The target is a STAS domain-containing protein from Hymenobacteraceae.

Target sequence: MEGRYDKSVQATYLADHTPLVILQGSLDEAYAGTLLNVLHEATPWKSPFILVDFGKIIQVSPTGLRLLLPLISHLQAQKKNLVLFNLRKDIHEVVSSSGFDSLVVIKPTFQDALQYVQLPPKFA

Starting minibinder: NLKKDVLKFLKKIEKKEKYFSKEFLEFIIDLLLALVINGLMSEEEVIKILFEDGNFSKYVTKYFSKEDLKKKLEKYKKIYKIQ

A model of the two together, with the target as the first chain:
């Protein structure tokens, strides 16, 4: 039937229609599949950014991150980017050591992410 | 031009042995396969880069075969629902 209940991934829109996706738990291969479905539905029609809240993520696998590469690459080809924020220090280290910090935008807090997306990205 | 940026990146790193861990090679393979999934590069072009040309082949073949690449691509096609 319709998979409308993604309990571990929540999506909403900010006032300017920028998607905000809130994650929780462990980002492994199974979770990446769920996240792909949510990100596909949340692909902004007018916004160059999707905000992703990592504040409740407790573990990230490099294999799970790599499963997202075709989506991330697709978004970049359309001049769109993910903006990740609220990463715990150890989670940030996994994301960076997996090569993903060259592909996505990472900000410390929600306020930093909001400030970033309200100013057009000018320096790639 | 995503393809151009990725190829330029690969030329930069092919002279630096410290980037040739198994984990980093998996990232490179999956990045190239992501370009295939997005229609920006062919499977044949990826095989040439990883197994036939340049410095990557002598490091990639320590860990991966062309069959491993094809299995990875099939996995991505299923996940992204490509026929």
């Amino acid at each position: 039937m319709e998979g409308r209940y993604d309990k571990s991934v929540q999506a909403t829109y900010l006032a300017d229609h920028t998607p905000l996706v809130i994650l929780q738990g462990s980002l492994d291969e199974a979770y990446a599949g769920t996240l792909l479905n949510v990100l596909h539905e949340a692909t902004p029609w007018k916004s160059p950014f999707i905000l992703v809240d990592f504040g409740k993520i407790i573990q990230v696998s490099p294999t799970g991150l790599r499963l997202l590469l075709p989506l991330i690459s697709h978004l970049q080809a359309q001049k769109k980017n993910l903006v990740l924020f609220n990463l715990r220090k150890d989670i940030h280290e996994v994301v960076s050591s997996s090569g993903f910090d060259s592909l996505v935008v990472i900000k410390p807090t929600f306020q930093d992410a909001l400030q970033y997306v309200q100013l057009p990205p000018k320096f790639a | 031009n995503l393809k151009k940026d990725v190829l330029k990146f690969l030329k930069k790193i092919e002279k630096k042995e410290k980037y040739f861990s198994k984990e980093f090679l998996e990232f490179i393979i999956d990045l190239l396969l992501a370009l295939v999934i997005n229609g920006l590069m062919s499977e044949e072009e990826v095989i040439k880069i990883l197994f036939e040309d340049g410095n990557f082949s002598k490091y990639v073949t320590k860990y991966f075969s062309k069959e491993d690449l094809k299995k990875k691509l099939e996995k991505y096609k299923k996940i992204y629902k490509i026929q």

All structures and binding changes here are computed predictions, with no measurement to confirm them.

## Round 1

Q: What does A34L do in the binder's second helix?

A: Predicted binding is greatly reduced. A34 rests against the target's L69 and P70, and with leucine no reliable complex emerges. The space probably fits only a small side chain.

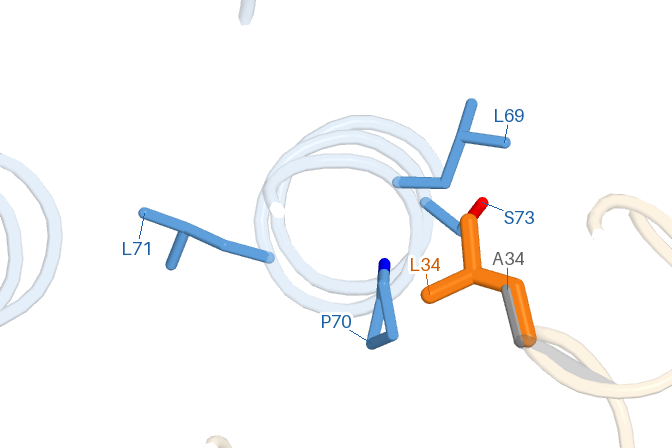
A34L overlaid on the earlier pose near target L69 and P70, with the old side chain gray, the new orange and target residues blue. Throughout, dashed lines are the polar contacts of just the one model drawn; the text goes by what most predictions agree on, which may be fewer bonds.

## Round 2

Q: How does Y80R fare in the fifth helix?

A: The predicted effect is strongly negative. Y80 contacts target L36, P70 and L71 and hydrogen-bonds to the backbone of L67 and L71. Arginine leaves the placement uncertain, plausibly because charge suits this greasy patch poorly.

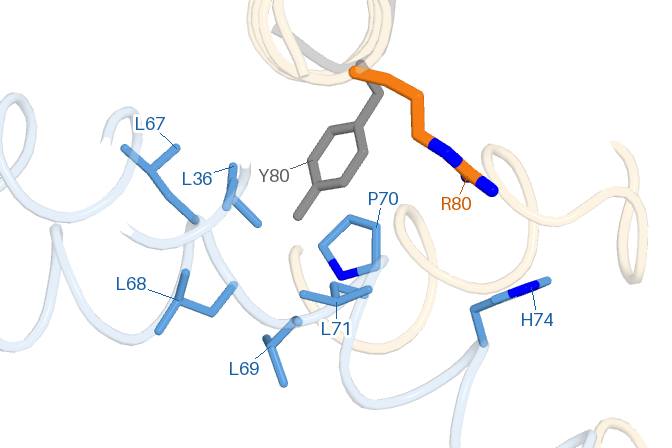
Y80R overlaid on the earlier pose, near target L36, L67, P70 and L71.

## Round 3

Q: And the uncharged Y80M?

A: It is predicted to be severely damaging, with no dependable binding mode. Methionine lacks tyrosine's ring and hydroxyl, so hydrophobicity alone seems insufficient.

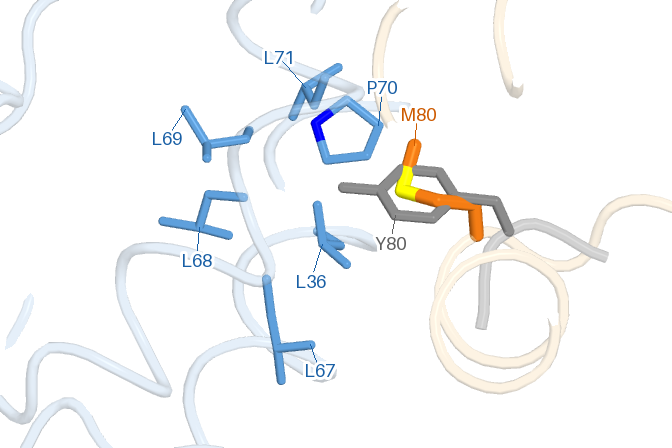
Y80M overlaid on the earlier pose, beside target L36, L67, P70 and L71.

## Round 4

Q: What follows from Y76F, in the same helix?

A: Predicted binding is sharply reduced. Y76 lies against target L67 and P70 and hydrogen-bonds to R66's backbone. Removing just the hydroxyl leaves no trustworthy pose, suggesting that this bond anchors the helix.

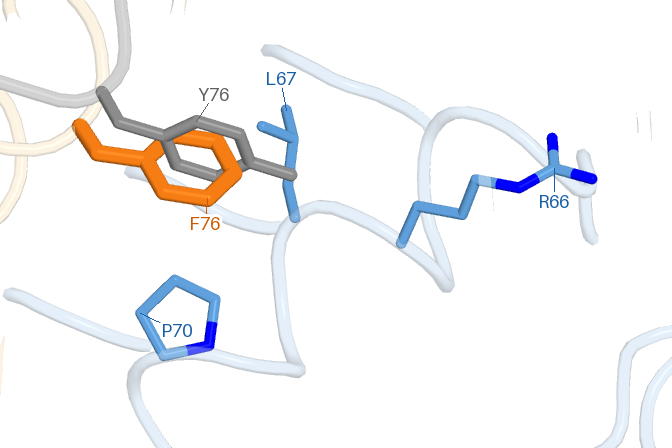
Y76F with target R66, L67 and P70.

## Round 5

Q: What about F27M in the second helix?

A: The predicted effect is very negative. F27 nestles among target L69, G99 and L103, whereas the methionine variant cannot be placed confidently. A flexible chain may fill this site less well than a flat ring.

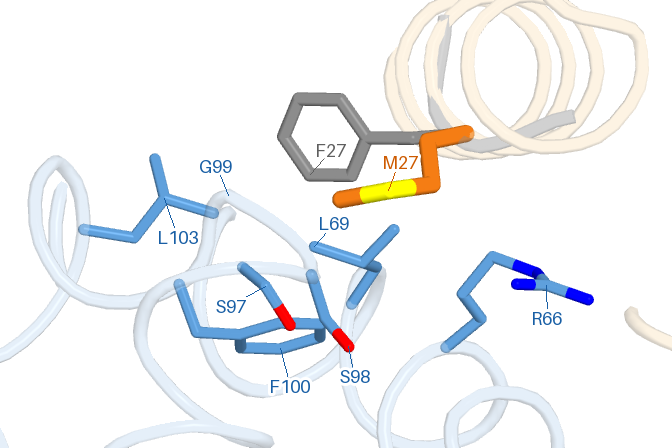
F27M overlaid on the earlier pose, among target L69, G99 and L103.

## Round 6

Q: How does the aromatic swap Y80W compare?

A: Predicted binding is reduced, though less than with arginine or methionine. Tryptophan keeps the packing on target L36, P70 and L71 but loses both backbone hydrogen bonds. Binder N38 gains contact with target S73 and a hydrogen bond to H74, without making up the difference. Ring and hydroxyl both appear to matter.

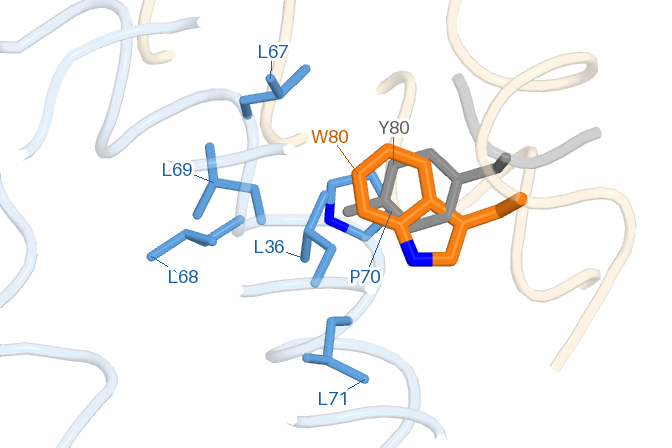
Y80W with target L36, L67, P70 and L71.

## Round 7

Q: What happens next door with I79S?

A: It is predicted to be highly damaging. I79 leans on target L67, and serine yields no convincing complex. A small polar group probably leaves that leucine poorly covered.

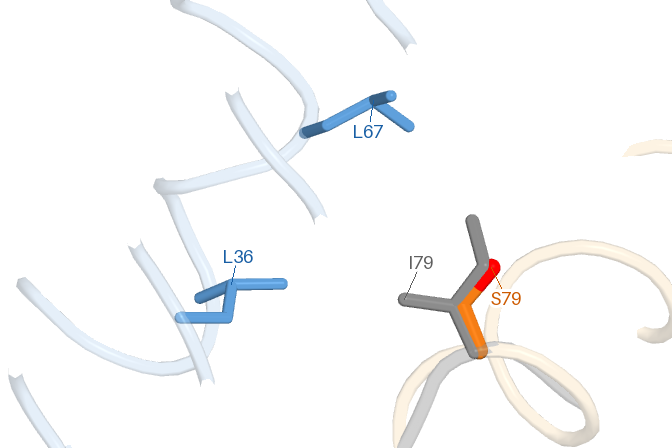
I79S overlaid on the earlier pose, near target L36 and L67.

## Round 8

Q: And L31S, in the second helix?

A: Predicted binding is greatly reduced, and the pose becomes uncertain. L31 only grazes target L69 and S73, so its contacts explain little. It may support the binder's own fold.

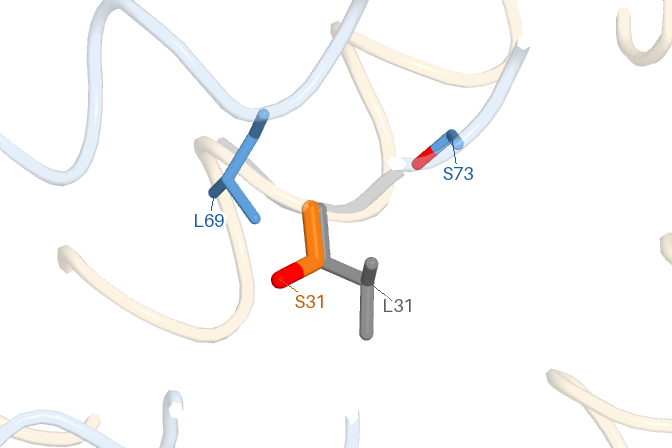
L31S overlaid on the earlier pose, near target L69 and S73.

## Round 9

Q: What does E26L bring to that helix?

A: Predicted binding is improved, making this the current lead. E26 both touches target R66 and forms a salt bridge with it; leucine keeps only the packing. With binder D30 also pairing with that charge, covering arginine's hydrocarbon stem may be worth more than another acid.

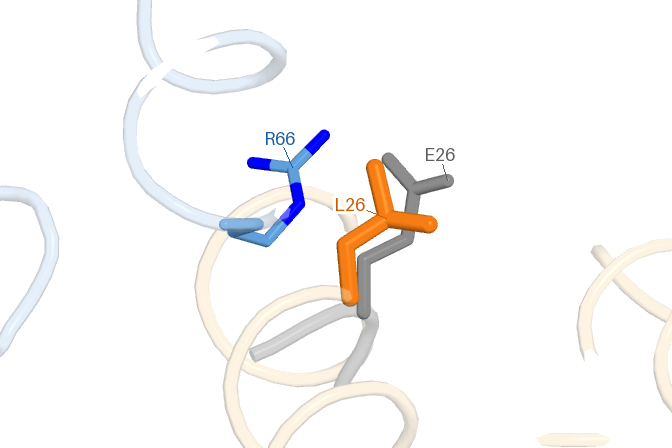
E26L beside target R66.

## Round 10

Q: How does E23Y/K75R, spanning the second and fifth helices, affect the current lead?

A: The predicted effect is strongly negative, with no reliable pose. Binder E23 had touched target P62 and paired with R66, while binder K75 had paired with target E29. Tyrosine cannot form a salt bridge, and arginine reshapes the positive charge, but either mutation could be responsible.

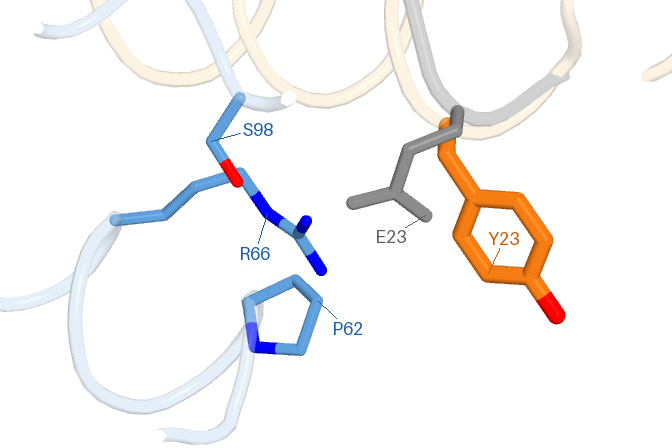
E23Y with target P62, R66 and S98.

## Round 11

Q: What about L2Y/K75F, in the first and fifth helices?

A: The pair is predicted to be advantageous and joins E26L in the current lead. Where L2 touched only target S73, tyrosine reaches S73, Q76 and A77, hydrogen-bonding to the first two. Binder position 75 trades its salt bridge with target E29 for packing on L67. Both fits make chemical sense, but the credit cannot be divided.

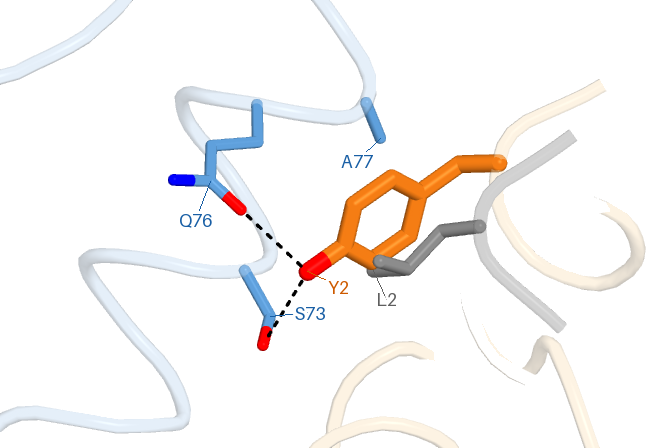
L2Y with target S73, Q76 and A77.

## Round 12

Q: What does the first-helix charge reversal D5K do?

A: Predicted binding is essentially unchanged, and the mutation is not kept. Neither side chain contacts the target consistently, which probably explains the indifference.

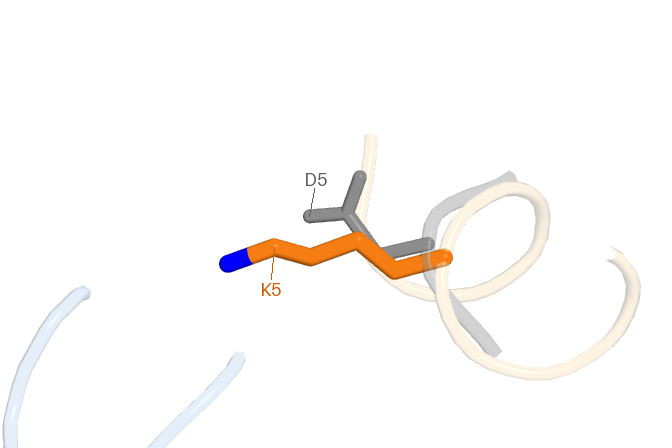
D5K, with no target residue close enough to draw.

## Round 13

Q: How does the second helix take F27V/A34V?

A: Predicted binding is drastically reduced, with no credible complex. Valine removes the ring that meets target L69, S98, G99, F100 and L103, and adds bulk against L69 and P70. Both changes echo earlier losses, though their shares are unknown.

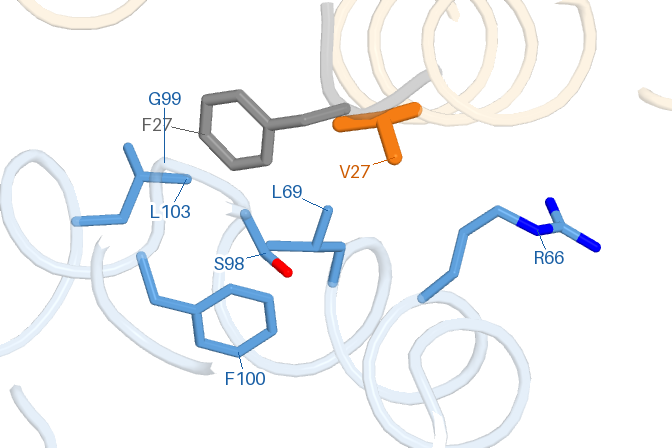
F27V among target L69, S98, G99, F100 and L103.

## Round 14

Q: Back in the fifth helix, what comes of I79F?

A: The predicted effect is positive, and the current lead takes it on. Isoleucine reached only target L67; phenylalanine adds A32, G33 and L36. The small alanine and glycine likely leave room for a ring. Together with the serine result, this suggests a preference for hydrophobic bulk.

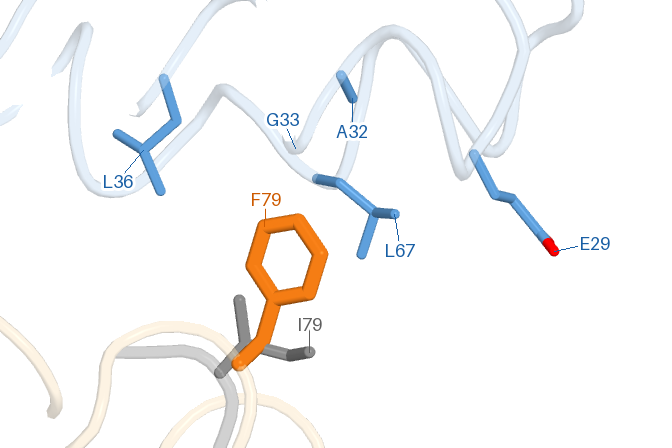
I79F with target A32, G33, L36 and L67.

## Round 15

Q: What if Y2F/L26E is applied?

A: It is predicted to be very damaging. F2 touches target S73, Q76 and L103 but loses both hydrogen bonds and the A77 contact. Binder E26 regains its salt bridge to target R66 while binder E23 loses its own, hinting that the acids compete. New contacts from binder L31 to target L69 and binder N38 to target S73 do not compensate. The reversal agrees with round 9, but the hydroxyl's contribution is not isolated.

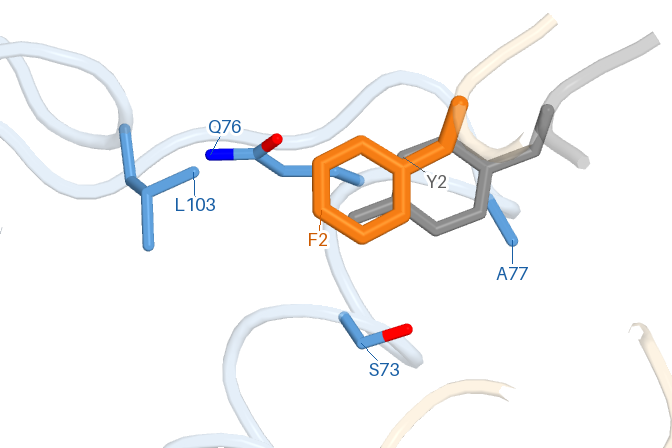
Y2F with target S73, Q76, A77 and L103.

## Round 16

Q: How does F27L/F75M fare?

A: Predicted binding is steeply reduced, and no pose is well supported. The binder loses one ring against target L69, G99, F100 and L103, and another against L67. Position 27 again looks sensitive, although F75M may contribute.

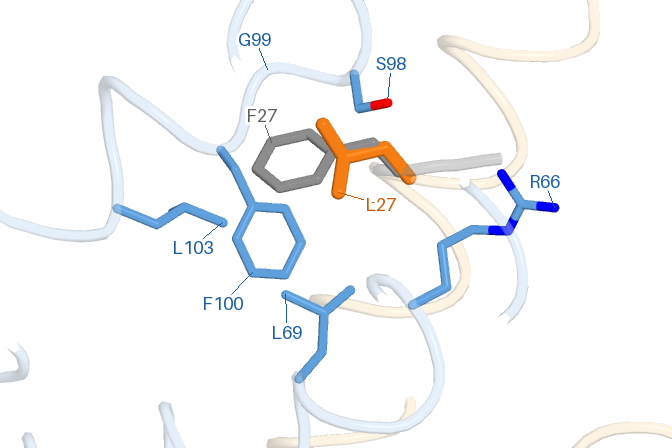
F27L among target L69, G99, F100 and L103.

## Round 17

Q: What about L40E/K48R, in a binder loop and the third helix?

A: The pair is predicted to be tolerated, with no clear gain, and is not carried forward. Neither position holds a lasting target contact before or after. Binder N38 stops packing on target H74, apparently at little cost.

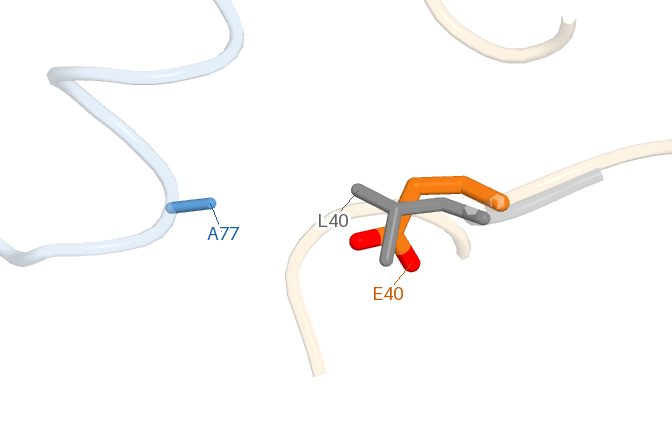
L40E near target A77.

## What this target wants

The best design carries L2Y/E26L/K75F/I79F. Its predicted binding is greatly improved over the start, and its interface is modelled with confidence.

Final sequence: NYKKDVLKFLKKIEKKEKYFSKEFLLFIIDLLLALVINGLMSEEEVIKILFEDGNFSKYVTKYFSKEDLKKKLEFYKKFYKIQ

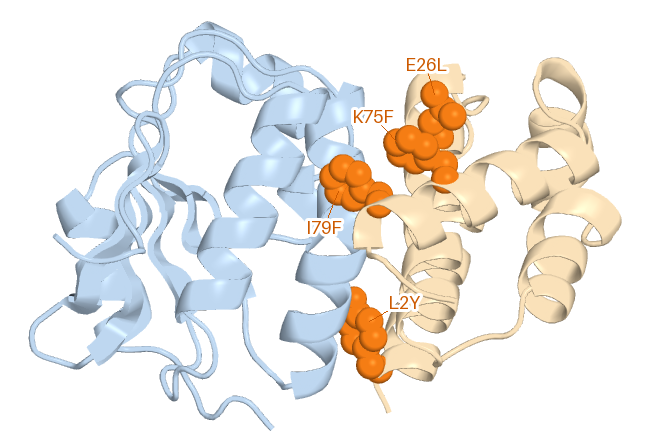
The final complex, with the target pale blue, the binder pale orange and the mutated side chains as orange spheres.

The predictions favor aromatic cover over the target's hydrophobic surface: binder F27 against L69, G99, F100 and L103, and binder F79 against A32, G33, L36 and L67. Binder positions 76 and 80 do best as tyrosines, which both pack and hydrogen-bond to the target's backbone. Binder Y2 at the polar S73 and Q76, and F75 on L67, are supported as a pair.

Around target R66, the models prefer binder L26 alongside the acids E23 and D30. Beside target P70, they favor a small residue at binder position 34. They argue against crowding that spot, replacing F27's ring, removing the hydroxyls of Y76 or Y80, or putting serine at binder positions 31 or 79. The changes tried at binder positions 5, 40 and 48 offer no predicted advantage.